# Nanobody swaps against a HicB family antitoxin

The target is a toxin-antitoxin system HicB family antitoxin from a Chloroflexota bacterium.

Target sequence: MMSDKKDLDFYMNLAYKAEMTPEEDGSGFNGEISLLKGCMAFGETIEDAYQSLIEIKRAWFEIALQRGWEIPVPSVEEVKTYSGKFNVRLPRYLHRELVEFAEREGTSLNQLVVALLAKGTGQSWPLETVVSSPSHQPS

Starting nanobody (VHH): QVQLQESGGGLVQAGGSLRLSCVASGRIPGIPFAVWFRQAPGKERKFVAAILESGTAYAESVKGRFTISRDNAKNTVHLQMNSLKPEDTAVYYCHSTDLEENTAYWGKGTQVTVSS

This is the structural model for those sequences.
């Protein structure tokens, strides 16, 4: 595993929960990442508070890494990252049927499987073209 | 109540130096996490340097030129700014957290102007 090292990019890509709390006097917002002690920021708008919080988070990690401190991470249950890749084992006949279906539809096996999985989960996925079909775009 | 006050700003020629101070008043037993930000006119506030206990971090644009330090006996954080450039011109803000009140404080800012 060549990139097993936990560096700045590793921690910045984890889904730390950021909480934004309006101040009672209406002056702005307090942002906090409570898992990282002292990682807080104030801003007059939510966006200002969030941008400052991200810079403070980056500094927090840089210092912790330089000092070799143990960095708290979100629990695996709370941090769910999905690559969009997984492996399945299929009966041989089903594998053949999917390949043949993709050829008839003029699409890749991968795009066909994505469309069928989306349909099965109650979503819609067009199968009409192969060329650079975008993924489903939930809002 | 914690109050933060910056000082040490002013007008300096390029290549010169300034030392900023941020003094915390009130009953904070040290400043656990202090951060300097700066804001140029019409721009967003940007990170400059941070100190957490004895660890430090710097924006890439100031590494090697600026040094952040802390004097806990005086409840003071310093930013030593050397080799100043016109692009360092900004209002500099000190930021600190108060873990007991679960909030953060900003100072009022101090103007730094670097003439070419």
């Amino acid at each position: 595993m060549m990139s097993d090292k936990k560096d700045l990019d590793f921690y910045m890509n984890l889904a730390y929960k950021a909480e934004m709390t309006p101040e009672e006097d209406g002056s702005g917002f307090n942002g906090e990442i409570s898992l990282l002690k002292g990682c807080m920021a104030f801003g007059e708008t939510i966006e200002d508070a969030y941008q400052s919080l991200i810079e403070i988070k980056r500094a927090w990690f840089e210092i912790a890494l330089q000092r070799g401190w143990e960095i708290p991470v979100p629990s695996v249950e709370e941090v769910k990252t999905y690559s969009g890749k997984f492996n399945v084992r299929l009966p041989r006949y089903l594998h053949r049927e999917l390949v043949e279906f993709a050829e008839r539809e003029g699409t890749s096996l991968n795009q066909l499987v994505v469309a069928l999985l989306a349909k099965g989960t109650g979503q819609s996925w067009p199968l009409e073209t192969v060329v650079s079909s975008p993924s489903h775009q939930p809002s | 109540q914690v109050q933060l006050q910056e000082s040490g700003g002013g007008l300096v020629q390029a290549g010169g130096s300034l030392r900023l101070s941020c003094v915390a008043s009130g009953r904070i037993p040290g400043i656990p996490f202090a951060v300097w930000f700066r804001q140029a006119p019409g721009k967003e506030r940007k990170f400059v340097a941070a100190i957490l206990e004895s660890g430090t971090a710097y924006a890439e644009s100031v590494k090697g030129r600026f040094t952040i330090s802390r004097d806990n006996a005086k409840n003071t954080v310093h930013l030593q700014m050397n080799s100043l450039k016109p692009e360092d011109t900004a209002v500099y803000y000190c930021h600190s957290t108060d873990l007991e009140e679960n909030t953060a404080y900003w100072g009022k800012g101090t103007q730094v102007t670097v003439s070419s």

The site includes target strand residues (Asn30, Glu32, Met40 to Phe42), a helical face (Gln51 to Arg67) and nearby loops. Initially, the binder's CDR3 lies along the strands, while CDR1, CDR2 and the framework meet the helix. Numbering is sequential along each chain, with no antibody scheme.

All structures and binding effects here come from prediction, not laboratory testing. Each design modifies the reference, the best design so far, and swaps carry forward only when a design becomes the reference.

## E53L/T97L/L99I

What happens with leucine at CDR2 position 53 and two aliphatic swaps in CDR3?

Prediction: The effect is strongly negative. Binder Thr97 originally rests against target Gly38 and Met40, while Glu53 and Leu99 make only glancing contacts. The variant has no reliable pose, so no single swap can be blamed.

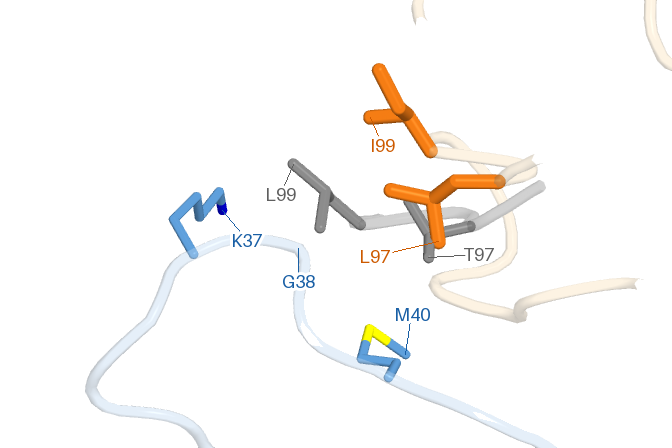
T97L and L99I near target Lys37, Gly38 and Met40, with old side chains gray, new ones orange and target residues blue. In every panel, a dashed line is a polar contact in that particular model; a bond that most other predictions lack is treated as absent in the text.

## I51T/L52T/A104P

How do two CDR2 threonines and a CDR3 proline fare?

Prediction: Computed binding is essentially unchanged, and the reference stays. Binder Thr51 has no lasting contact, and Thr52 keeps target Trp69 but loses Trp60 and Ile63. Pro104 adds target Asn30 and Phe42 to alanine's contacts with Met40 and Ala41. Gains and losses may cancel.

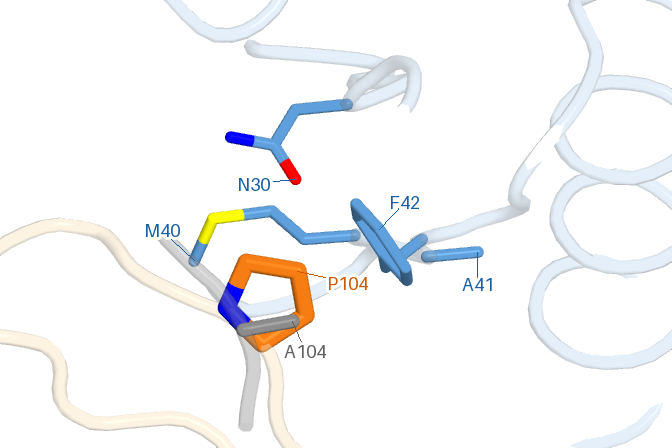
A104P beside target Asn30, Met40, Ala41 and Phe42.

## N102R

What does arginine do at CDR3 position 102?

Prediction: Affinity is expected to decrease. Binder Asn102 hydrogen-bonds to target Glu32. Arginine could in principle pair with that acid, but no dependable pose emerges, and the contacts leave the decline unexplained.

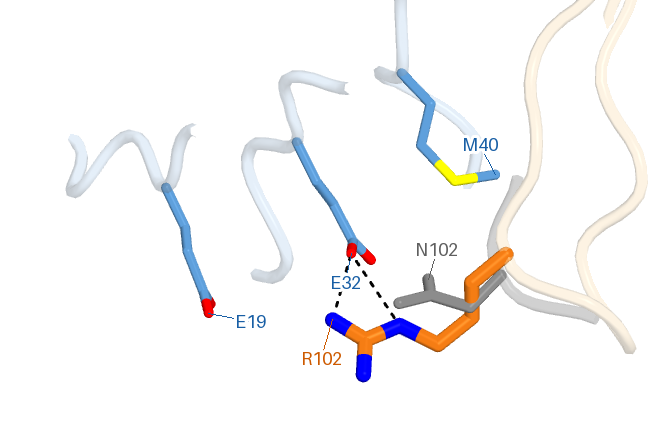
N102R near target Glu19, Glu32 and Met40.

## F33R

How does the calculation treat arginine in place of CDR1 Phe33?

Prediction: It is strongly disfavored. The binder's ring lies against target Gly38, Ile56 and Trp60, and the variant lacks a reliable pose. A long, charged side chain probably suits this nonpolar patch poorly.

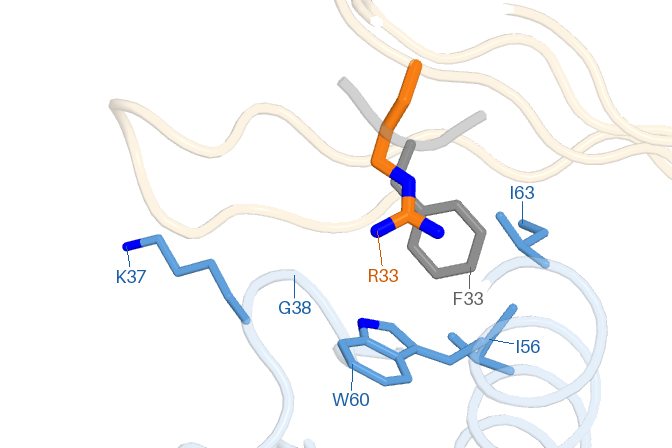
F33R near target Gly38, Ile56 and Trp60.

## I28F/N102R/T103K

What follows from a CDR1 phenylalanine plus two basic residues in CDR3?

Prediction: Computed binding goes up, making this the reference. Binder Arg102 forms a salt bridge with target Glu32 and a backbone hydrogen bond to Asn30. Lys103 turns threonine's marginal contact with target Glu23 into another salt bridge. Neither side chain at binder position 28 steadily touches the target. Since N102R alone is disfavored, its value apparently depends on the accompanying swaps.

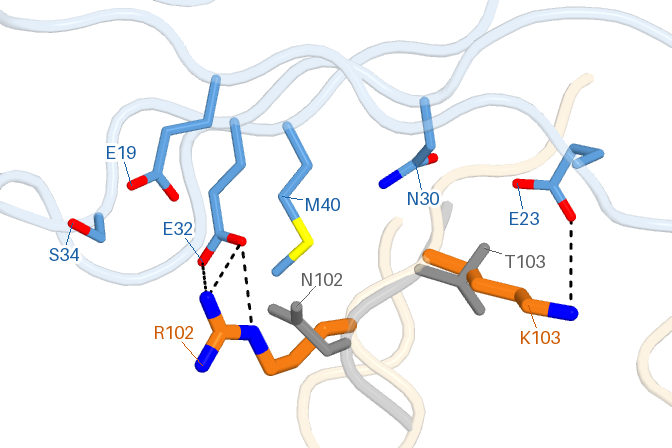
N102R and T103K near target Glu23, Asn30 and Glu32.

## K103G

What if CDR3 position 103 has no side chain?

Prediction: Computed binding goes down sharply. The salt bridge to target Glu23 disappears, binder Gly103 only grazes target Met40, and the pose moves. Lost charge pairing and a more flexible loop may both contribute.

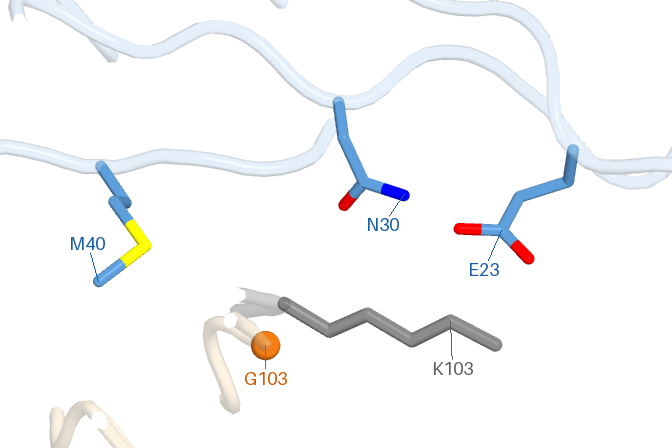
K103G near target Glu23, Asn30 and Met40.

## I51Q/G55S/R102K

How do two polar CDR2 swaps combine with lysine at CDR3 position 102?

Prediction: The effect is about neutral, so none is kept. Binder Lys102 preserves the bridge to target Glu32 but loses the backbone bond to Asn30. Binder Ser55 settles against target Arg67 and Trp69, while Gln51, like isoleucine, just brushes target Ile63. Either basic residue seems workable at 102.

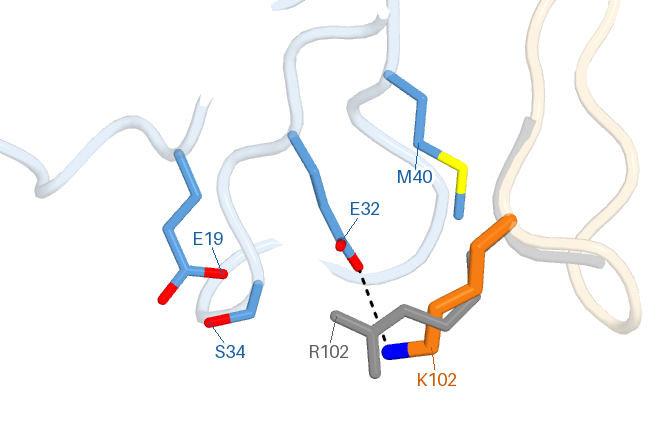
R102K near target Glu19, Glu32 and Met40.

## K103R

How does arginine compare with lysine at CDR3 position 103?

Prediction: Computed affinity holds level, and lysine stays. Both form a salt bridge with target Glu23, suggesting that charge matters more here than the shape of the tip.

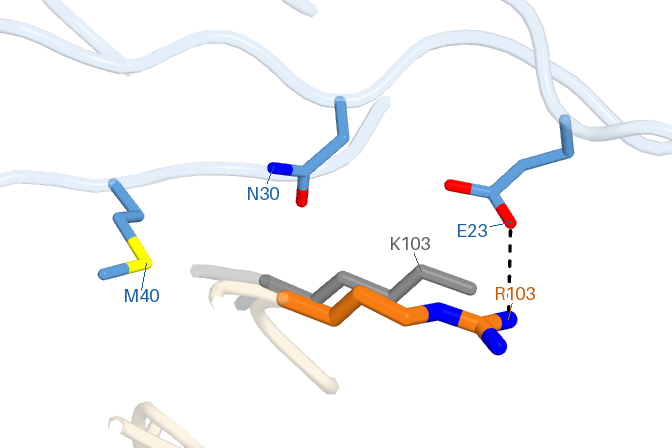
K103R near target Glu23, Asn30 and Met40, with the old binder laid onto the new pose.

## V35S/H95R/A104F

What comes of serine in CDR1 with arginine and phenylalanine in CDR3?

Prediction: The trio is expected to hurt badly. In the reference, binder Val35 and His95 touch target Ile56, and Ala104 sits against target Met40 and Ala41. No credible pose remains. Crowding by the larger side chains is plausible, but the swaps cannot be separated.

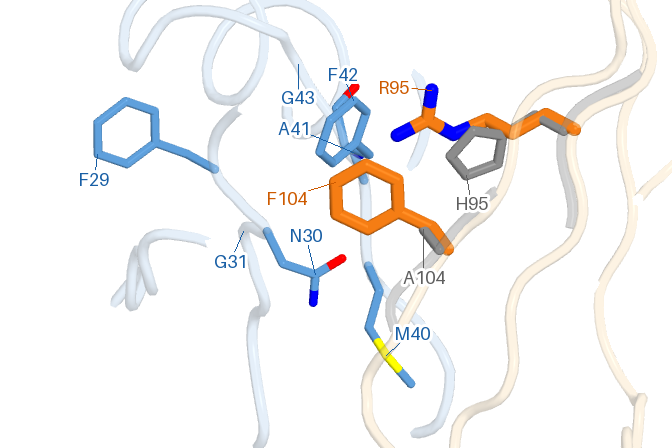
A104F and H95R near target Asn30 and Met40 to Phe42, with the variant laid onto the earlier design's pose.

## A104Y

What does tyrosine alone do at CDR3 position 104?

Prediction: Modelled affinity decreases steeply, with no reliable pose. Binder Ala104 fits against target Met40 and Ala41 while its backbone bonds to Asn30. So close an approach probably leaves no room for an aromatic ring.

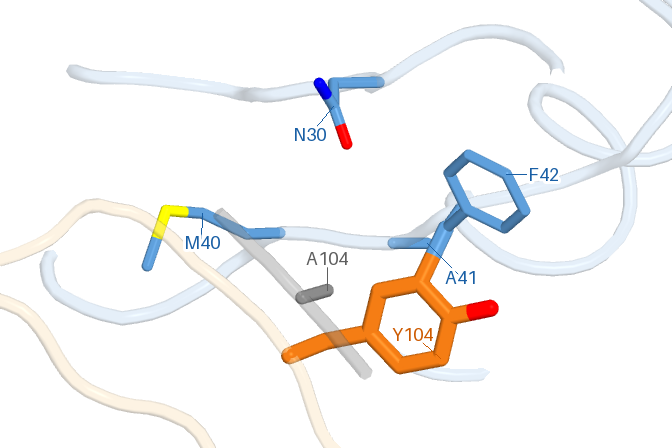
A104Y beside target Asn30, Met40, Ala41 and Phe42.

## R102L

How does leucine fare at CDR3 position 102?

Prediction: The effect is large and negative. Binder Leu102 touches target Met40 but gives up arginine's bonds to Glu32 and Asn30. Nonpolar contact seems a poor trade, even with a new salt bridge from binder Arg45 to target Glu55.

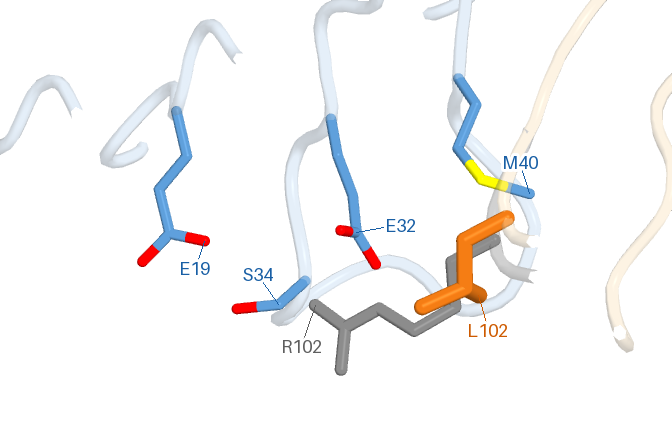
R102L near target Glu19, Glu32 and Met40.

## R102M

What about the longer, flexible methionine at that position?

Prediction: The calculation strongly disfavors it. Binder Met102 also lies against target Met40 and loses both polar interactions. Length and flexibility apparently cannot replace a charge facing target Glu32.

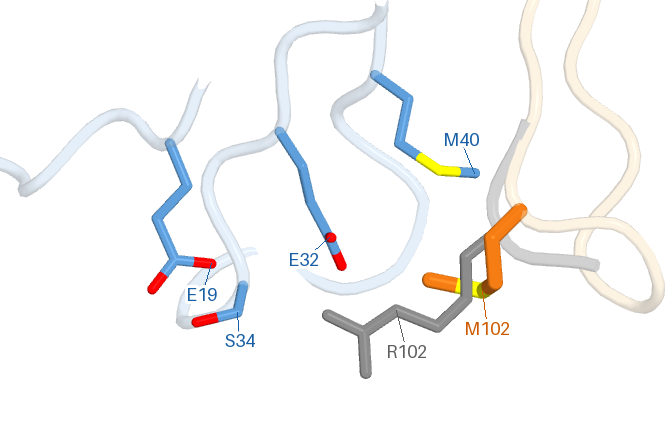
R102M near target Glu19, Glu32 and Met40.

## F33I/I51S/A57L

What results from isoleucine in CDR1 with serine and leucine in CDR2?

Prediction: Computed binding falls a long way. Binder Phe33 rests on target Ile56, Ala59 and Trp60, whereas Ile33 only skims Gly38 and Ile56. Binder Ser51 has no steady contact, and Leu57 extends from target Ile63 onto Ala59 and Glu62. Binder Leu52 and Glu53 leave target Trp69. No one swap is isolated as the cause.

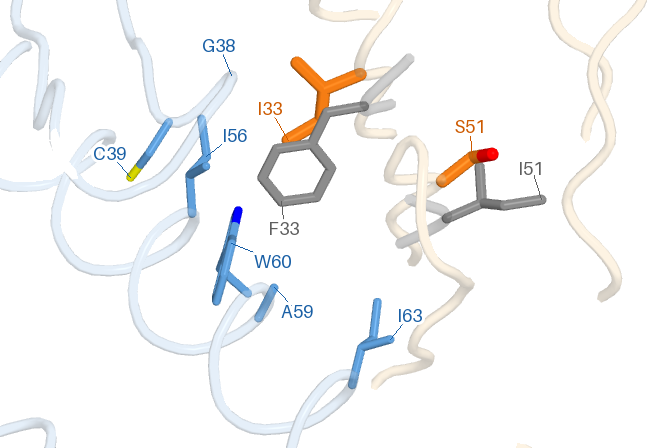
F33I and I51S near target Gly38, Ile56, Trp60 and Ile63.

## F33N

What does asparagine do at CDR1 position 33?

Prediction: The effect is positive, and this becomes the reference. Binder Asn33 abandons the ring's contacts and makes no lasting ones. In the framework, however, Phe37 gains target Ala59, Glu44 forms a salt bridge with target Arg58, and Arg45 hydrogen-bonds to target Ser52. A small, neutral polar residue may let the framework settle better, despite some lost packing elsewhere.

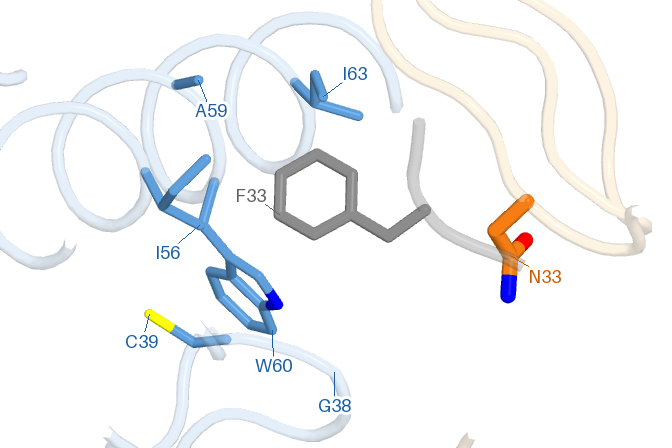
F33N near target Gly38, Ile56, Ala59 and Trp60.

## Y58M/R102H/A104L

How do methionine in CDR2 and histidine and leucine in CDR3 fare together?

Prediction: They are expected to hurt greatly. Binder position 58 loses its backbone bond to target Gln66, and His102, usually uncharged, drops the bridge to target Glu32. Leu104 reaches target Phe42 but loses the backbone bond to Asn30. The pose changes and the recent framework gains vanish, so the blame may be shared.

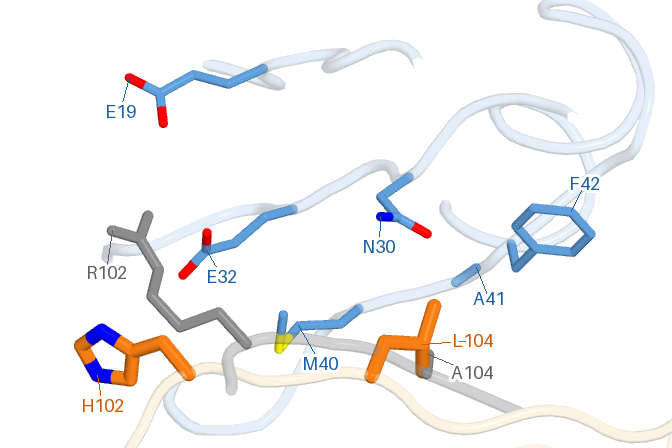
A104L and R102H near target Asn30, Glu32, Met40 and Phe42.

## L52D/T97V/A104P

What happens with aspartate in CDR2 plus valine and proline in CDR3?

Prediction: Computed affinity increases, and this becomes the reference. Binder Asp52 exchanges leucine's contact with target Trp69 for a salt bridge to Arg67. Val97, like threonine, rests on target Met40. Pro104 gives up the backbone bond to target Asn30 but fits against Asn30, Met40, Ala41 and Phe42. Charge pairing and packing may both help, though neither is isolated.

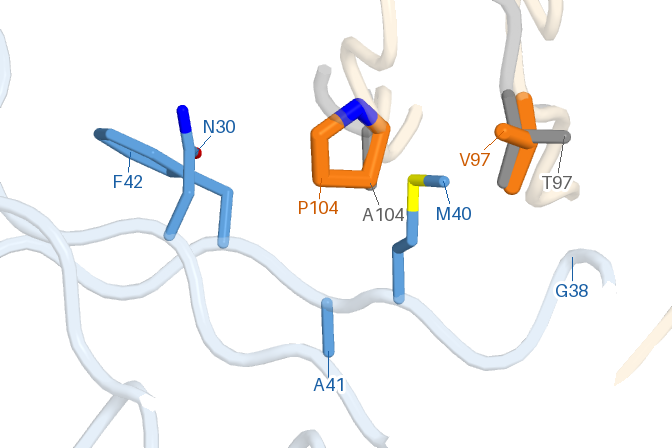
A104P and T97V near target Asn30, Gly38, Met40 and Phe42.

## P104N

How does asparagine compare with proline at CDR3 position 104?

Prediction: It is disfavored. Binder Asn104 hydrogen-bonds to the backbone of target Phe42 but no longer lies against Asn30, and neighboring Lys103 loses its bridge to target Glu23. Proline's rigid ring may help keep the loop aligned.

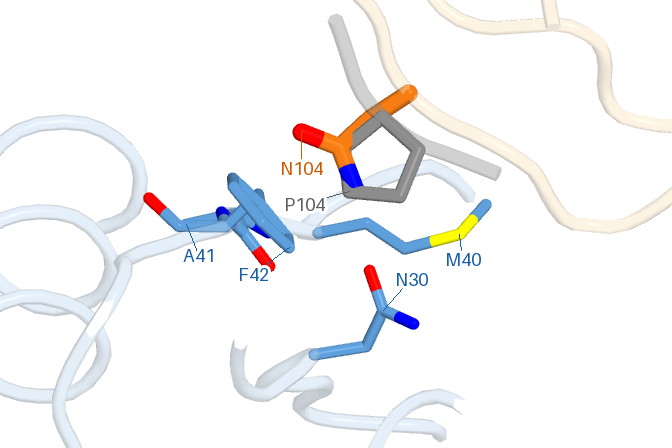
P104N beside target Asn30, Met40, Ala41 and Phe42.

## The final design

The best design overall carries I28F/F33N/L52D/T97V/N102R/T103K/A104P. Its predicted binding is far better than the starting nanobody's, and its interface is modelled with confidence.

Final sequence: QVQLQESGGGLVQAGGSLRLSCVASGRFPGIPNAVWFRQAPGKERKFVAAIDESGTAYAESVKGRFTISRDNAKNTVHLQMNSLKPEDTAVYYCHSVDLEERKPYWGKGTQVTVSS

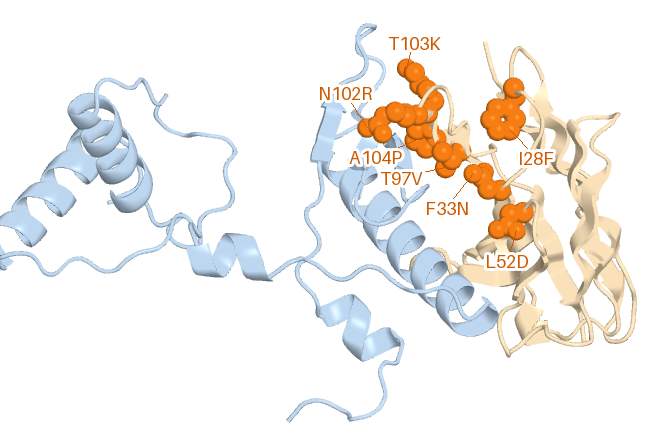
The whole final complex, with the target pale blue, the binder pale orange and side chains that differ from the start as orange spheres.

## What this target wants

The predictions favor paired positive charges in CDR3: arginine or lysine at binder position 102 facing target Glu32, and at 103 facing Glu23. Position 104 suits compact proline or alanine against target Met40 and Ala41, with binder His95 and Val97 also meeting Met40.

On the target helix, the favored design places binder Phe37, Phe47, Ala50, Ala57 and Trp106 over nonpolar Ile56, Ala59 and Ile63. Salt bridges join binder Glu44, Arg45 and Asp52 to target Arg58, Glu55 and Arg67, respectively, although the value of each is untested alone. Binder position 33 does best with asparagine, which makes no steady contact.

The predictions argue against arginine at binder position 33, nonpolar residues or an unaccompanied arginine at 102, glycine at 103, and bulky side chains or asparagine in place of proline at 104.